The target was a helix-turn-helix domain-containing protein from Acinetobacter, possibly a single domain of it. The binding site was a largely hydrophobic surface formed by its helices and adjoining loops, with several charged residues alongside.

Target sequence: MNAKNRLNTPVLTIEHLKNVIESGNENAYATAMQLVEKPLLEITLTHTRGNQTKAAEILGLNRGTLRTKLKAHGMIVSEK

Starting design, a 78-residue minibinder: SEEEEEEEEISKEDKEAVFKVLITIAEALAEELTEETTKKVMEAFEEGIKKVKNPRLLRGLRYLYRMFKRFREALENQ

Predicted structure:
Amino acid sequence: MNAKNRLNTPVLTIEHLKNVIESGNENAYATAMQLVEKPLLEITLTHTRGNQTKAAEILGLNRGTLRTKLKAHGMIVSEK
Amino acid sequence: SEEEEEEEEISKEDKEAVFKVLITIAEALAEELTEETTKKVMEAFEEGIKKVKNPRLLRGLRYLYRMFKRFREALENQ
């Protein structure tokens, strides 16, 4: 599987970022940063072939922190 | 400390600066991470971090900057 090609769809992300920030939503900037966080997590996981331990090491995150963020983005499911 | 950091008001200049950084990142991730697009992203982060005053926005930008920088360094060590 070629992980690079998965990143060719963030055109929706750009338009979404614009709409979120211009809407004046009180959570607009937190939402906008999460929209960018997700693809950064994705490219790192792709680079490590899904290895969360290595991805956490690369990003300088605690393993639990990375896992929480991945769950928040729907990139992994809870243990059950 | 008398709660200088509990500001929720975000200036229009800070909003614009953050938006430009985030759009630059999203555009680079959409196309492909090349040496040129990676350089554009690093410069956008550094410029935004210099301009933005709001501590919440700075924290978010510094976090994303650190993630991207570490990922870039990992690629260079491969």

The binder met the target mainly through its first and third helices. Each step edited the template, meaning the best design so far, and was compared with it. Nothing was measured in a laboratory: every structure and outcome was a computed prediction.

## Step 1: R70E

The R70E variant was predicted to bind worse than the template. In the binder's third helix, Arg70 had rested against target Ile58, Leu59 and Gly60. Glutamate kept the latter two but lost Ile58, suggesting that a shorter, acidic side chain suited this helix end less well.

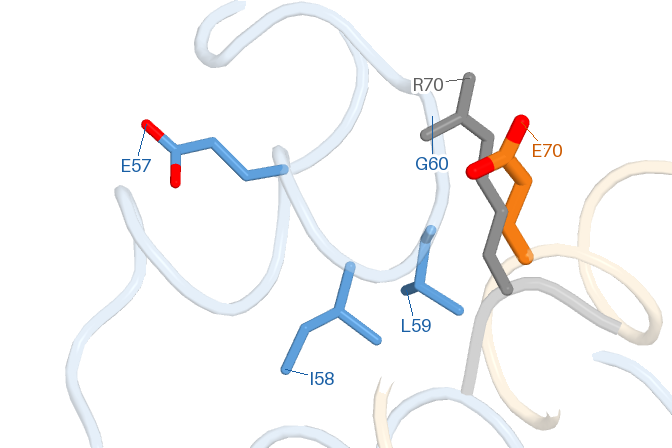
R70E near target Ile58, Leu59 and Gly60, with the old side chain gray, the new one orange and target residues blue. Dashes in these pictures mark polar contacts in a single prediction; some don't hold up in repeat predictions, and the text doesn't count them.

## Step 2: I10Y/I23K/E31T/R70D

I10Y/I23K/E31T/R70D was expected to make the binder far less potent. Binder Tyr10 still met target Tyr29, and position 31 stayed off the interface. However, Lys23 lost target Leu17, and Asp70 only grazed target Ile58 and Leu59. Placing charge on a hydrophobic patch and shortening residue 70 may both have contributed.

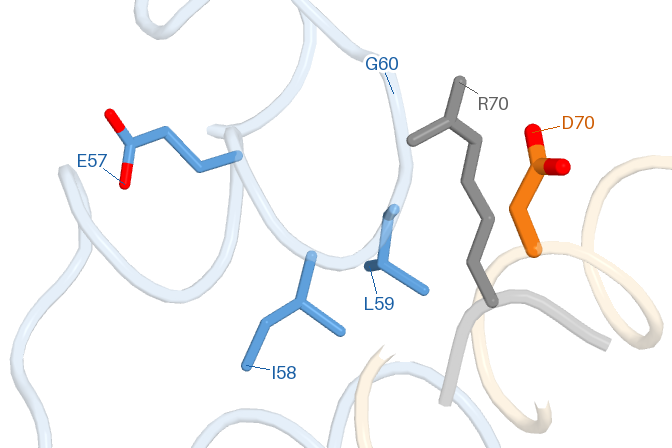
R70D beside target Ile58, Leu59 and Gly60.

## Step 3: R70Q

Introducing R70Q gave looser modelled binding. Like glutamate, glutamine retained target Leu59 and Gly60 but lost Ile58. Because glutamine is neutral, negative charge alone could not explain the pattern; arginine's reach or positive charge probably mattered.

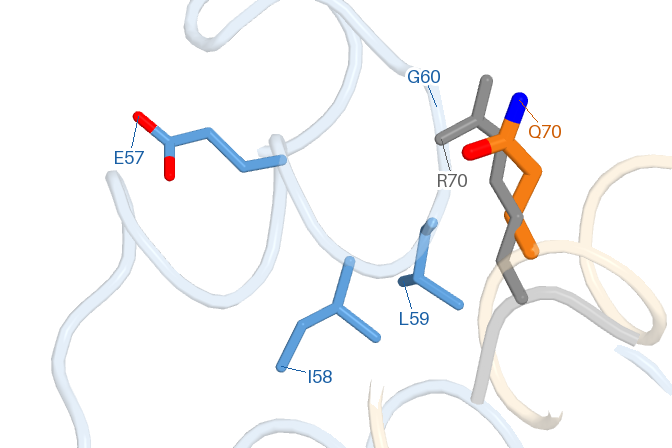
R70Q beside target Ile58, Leu59 and Gly60.

## Step 4: L29Y

For L29Y, the computed verdict was improved binding, and the variant became the template. In the binder's first helix, Leu29 had touched target Pro39 and Leu40. Tyrosine kept both, added Val36 and Ile43, and hydrogen-bonded to the target backbone at Val36 and Leu40. Its ring apparently covered more hydrophobic surface while its hydroxyl found polar partners.

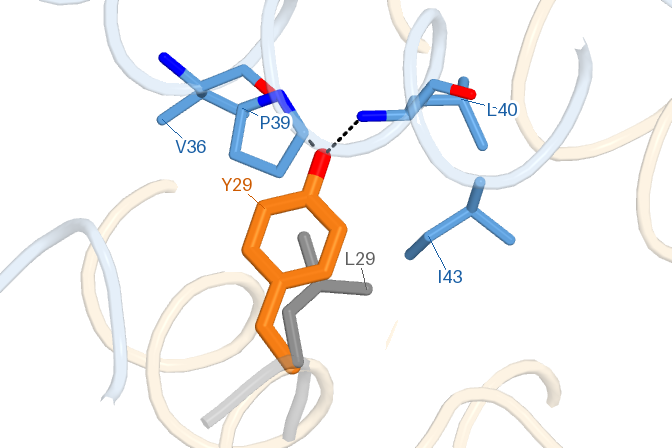
L29Y among target Val36, Pro39, Leu40 and Ile43.

## Step 5: Y29F

The binder bearing Y29F was predicted to hold the target less well than the template. Phenylalanine still lay against target Pro39, Leu40 and Ile43 and exchanged Val36 for Leu12, but the backbone hydrogen bonds disappeared. Since the edit removed only the hydroxyl, that group probably supplied part of tyrosine's advantage.

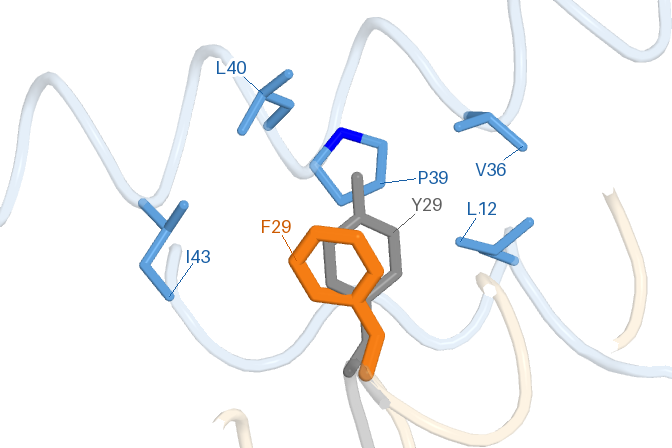
Y29F among target Leu12, Val36, Pro39, Leu40 and Ile43.

## Step 6: R56K

According to the prediction, R56K probably left recognition of the target intact. Arg56, in the binder's third helix, had only brushed target Glu26, whereas lysine settled against it. The exchange preserved a positive charge near an acidic residue, which may explain the tolerance. The template stayed unchanged.

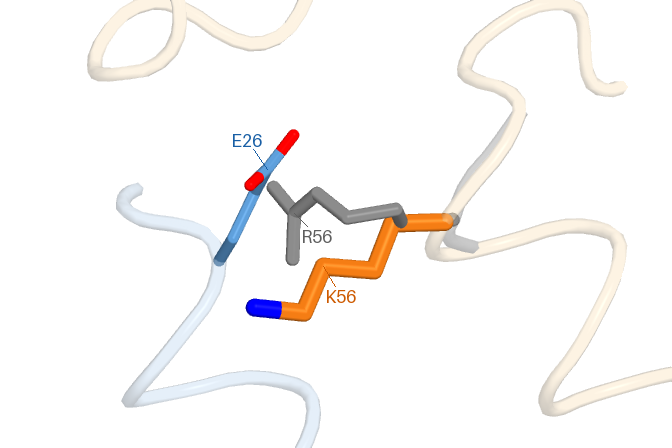
R56K beside target Glu26.

## Step 7: F19W/Y63T/M67W/F71Y

The computed binding of F19W/Y63T/M67W/F71Y was far worse than the template's. Binder Trp19 added target Ile14, Trp67 added target Glu37, Leu41 and Lys69, and Tyr71 kept its predecessor's partners. Thr63 lost contact, including hydrogen bonds to target Glu37 and Lys69. No single edit could be blamed, but the tryptophans' wider contacts did not ensure a better fit.

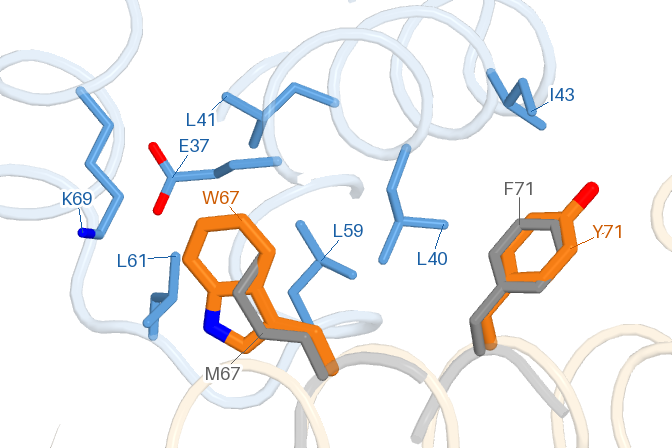
M67W/F71Y near target Glu37, Leu40, Ile43, Leu59 and Lys69.

## Step 8: A26V

A26V was expected to make the binder more potent, and it was carried forward. In the binder's first helix, Ala26 had touched only target Leu12; valine also reached Thr13. A modestly larger hydrophobic group plausibly filled spare room beside this target loop. Farther away, binder Ile10 gained target Asn25 and Glu26, and binder Lys15 gained target Gly24.

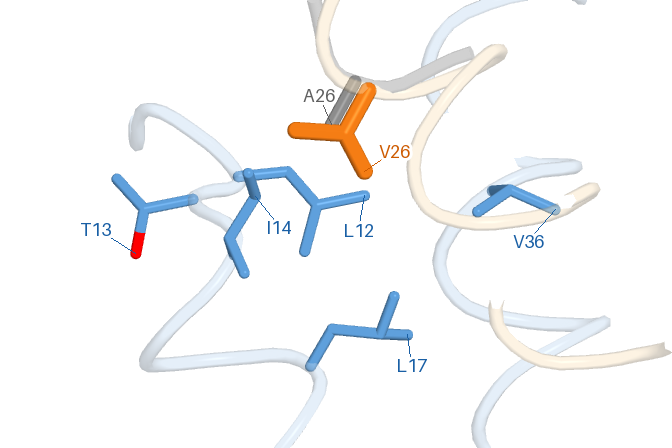
A26V near target Leu12, Thr13 and Ile14.

## Step 9: K15Q/Y63N/F71L/A74I

Introducing K15Q/Y63N/F71L/A74I gave much looser predicted binding. Binder Phe71 had pressed against target Leu40 and Ile43, whereas leucine made only glancing contacts. Gln15 lost target Gly24, Asn63 had no steady partner, and Ile74 still met target Ile58. Losing the aromatic ring at 71 was a plausible cause, though it was not tested alone.

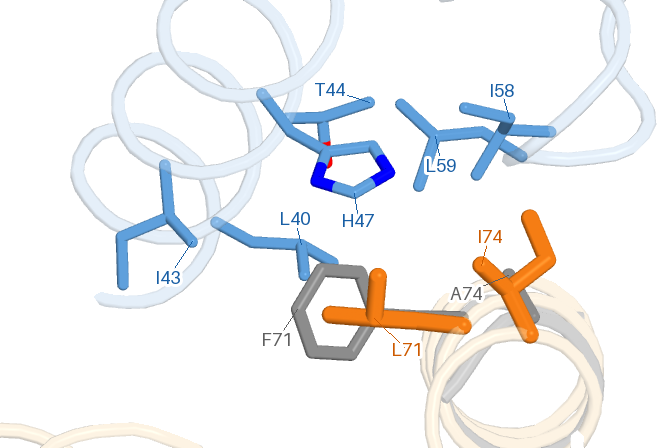
F71L/A74I near target Leu40, Ile43, Thr44 and Ile58.

## Step 10: V18L

For V18L, the modelled verdict was impaired binding. Leucine, in the binder's first helix, kept valine's contact with target Tyr29 and added Met33. Elsewhere, contacts with target Thr13, Gly24 and Asn25 disappeared, so the extra bulk may have shifted how the binder sat.

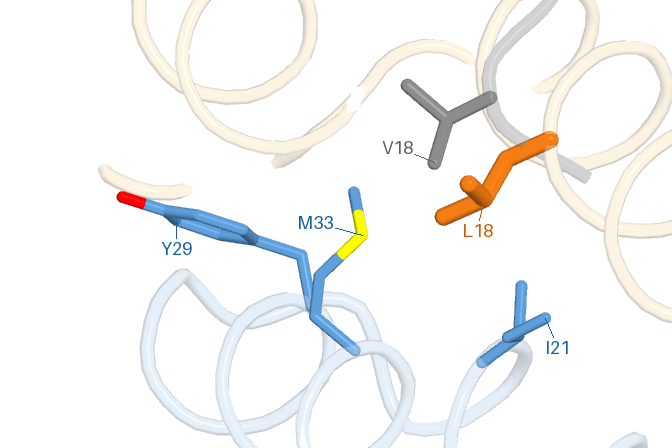
V18L near target Ile21, Tyr29 and Met33.

## Step 11: I10L/V26F/N54R/M67W

The binder bearing I10L/V26F/N54R/M67W was predicted to stick less well than the template. In its loops, Leu10 kept the same partners and Arg54 replaced a hydrogen bond to target Glu26 with a salt bridge. Phe26 traded target Leu12 for Leu17 and Val36, while Trp67 again spread widely. Binder Tyr29 lost its hydrogen bond to target Leu40, and Tyr63 lost those to target Glu37 and Lys69. Crowding by the new rings was one possible explanation.

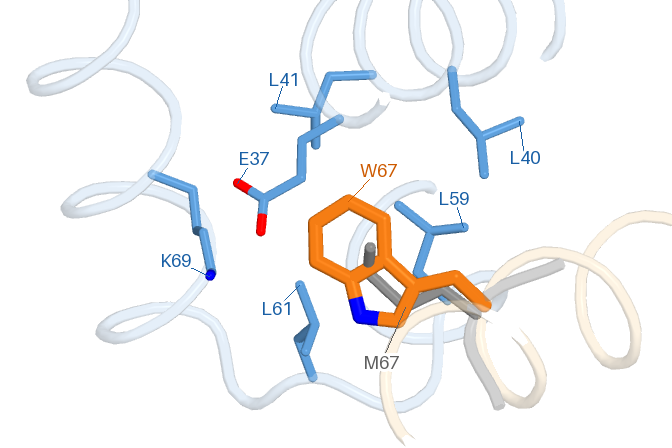
M67W among target Glu37, Leu40, Leu41, Leu59, Leu61 and Lys69.

## Step 12: F19I/Y29W/G60F/F71N

According to the prediction, F19I/Y29W/G60F/F71N probably impaired recognition severely. The binder could not be placed reliably, so its new contacts were unknown. The edits removed its hydrogen-bonding Tyr29, replaced the rings at 19 and 71, and added bulk where Gly60 had skimmed target Met33. Any of these could have contributed.

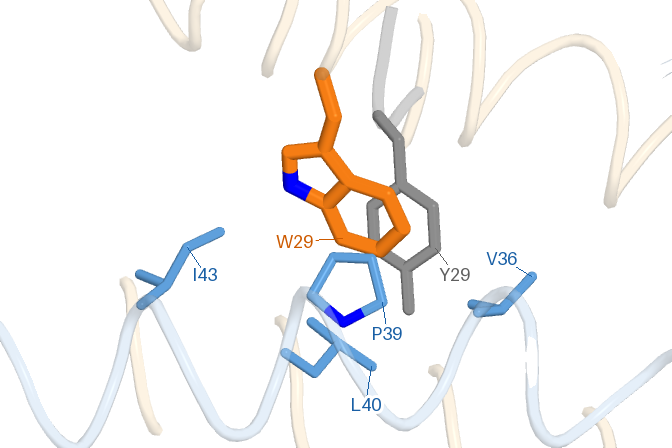
Y29W with target Val36, Pro39, Leu40 and Ile43.

## Step 13: E9Q/L22W/Y29L/R56K

The E9Q/L22W/Y29L/R56K variant was computed to bind far worse than the template. Binder Leu29 touched only target Pro39 and lacked tyrosine's hydrogen bonds. Trp22 added target Ala32 and Met33, Gln9 grazed target Gly24, and Lys56 kept a salt bridge to target Glu26. Reversing the favorable edit at 29 probably hurt, although the bulk of Trp22 may also have done so.

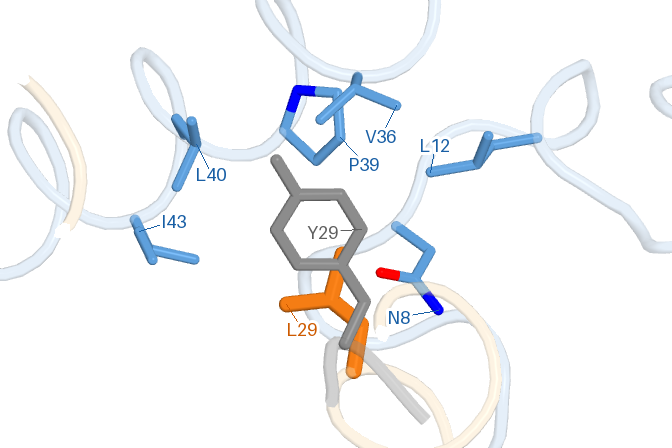
Y29L near target Val36, Pro39, Leu40 and Ile43.

## Step 14: Y63D

Y63D was expected to leave the binder about as potent as the template, and it was not adopted here. In the binder's third helix, Tyr63 had hydrogen-bonded to target Glu37 and Lys69, whereas aspartate made no lasting contact. Those bonds apparently contributed little, perhaps because water could satisfy the charged side chains equally well.

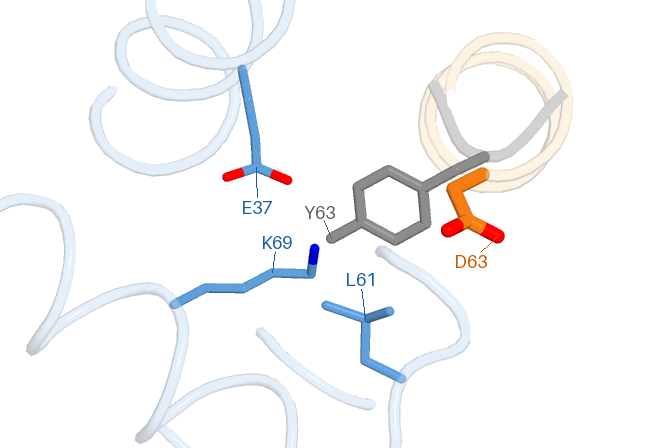
Y63D near target Glu37, Leu61 and Lys69.

## Step 15: F19L/M42V/R56K/Y63D

Introducing F19L/M42V/R56K/Y63D gave tighter predicted binding, and all four edits entered the template. In the binder's first helix, Leu19 kept target Leu17 and Ile21 but released Lys18. Position 42, in its second helix, stayed off the interface. Lys56 touched target Glu26 without the former salt bridge, while Asp63 now formed one with target Lys69, despite lying near the target's like-charged Glu37.

R56K and Y63D had each been neutral alone, which pointed to F19L, M42V or a combined effect. The contacts did not settle which.

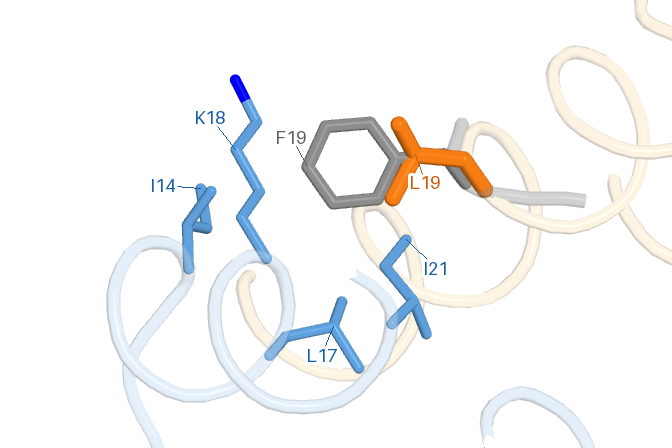
F19L near target Ile14, Leu17, Lys18 and Ile21.

## Step 16: E9P

For E9P, the computed verdict was essentially no change in binding, so the template was retained. Glu9, in a binder loop, had only a faint contact with target Glu26, and proline had no steady one. The position seemed to matter little to the interface.

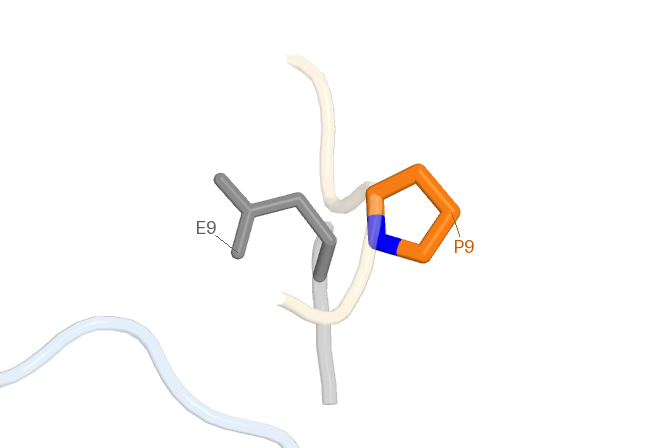
E9P, with no target residue close enough to be drawn.

## The resulting design

The best design came from step 15 and carried F19L/A26V/L29Y/M42V/R56K/Y63D. It was predicted to bind far better than the starting design, with a confidently modelled interface.

Final sequence: SEEEEEEEEISKEDKEAVLKVLITIVEAYAEELTEETTKKVVEAFEEGIKKVKNPKLLRGLRDLYRMFKRFREALENQ

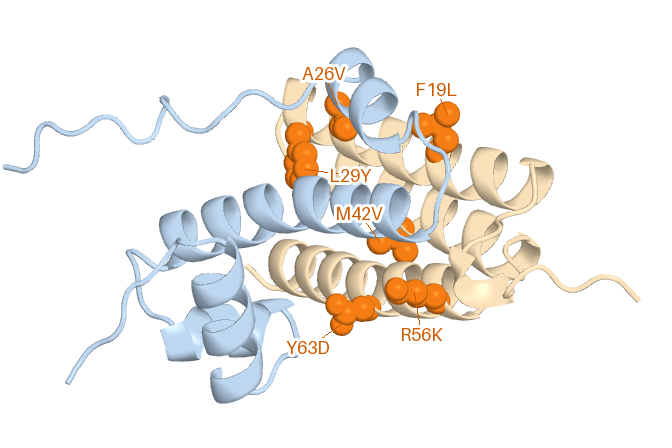
The final complex, with the target pale blue, the binder pale orange and side chains that differ from the start as orange spheres.

The predictions favored two binder helices presenting hydrophobic side chains of well-matched size. On the first, single edits supported tyrosine at 29, whose hydroxyl could reach the target backbone, valine over alanine at 26, and valine over leucine at 18. Leu19, Leu22 and Ile23 covered target Ile14, Leu17, Ile21 and Val36. On the binder's third helix, arginine was preferred at 70, while Met67 and Phe71 covered the patch around target Leu40, Ile43 and Leu59. Binder positions 9, 56 and 63 tolerated the single edits tried.

The predictions argued against removing the hydroxyl at binder position 29 or placing shorter acidic or neutral residues at 70. Less certainly, because these edits came in groups, they also disfavored lysine at 23, loss of the ring at 71, phenylalanine at 26, and tryptophan at 19, 22 or 67, even where the larger side chain touched more of the target.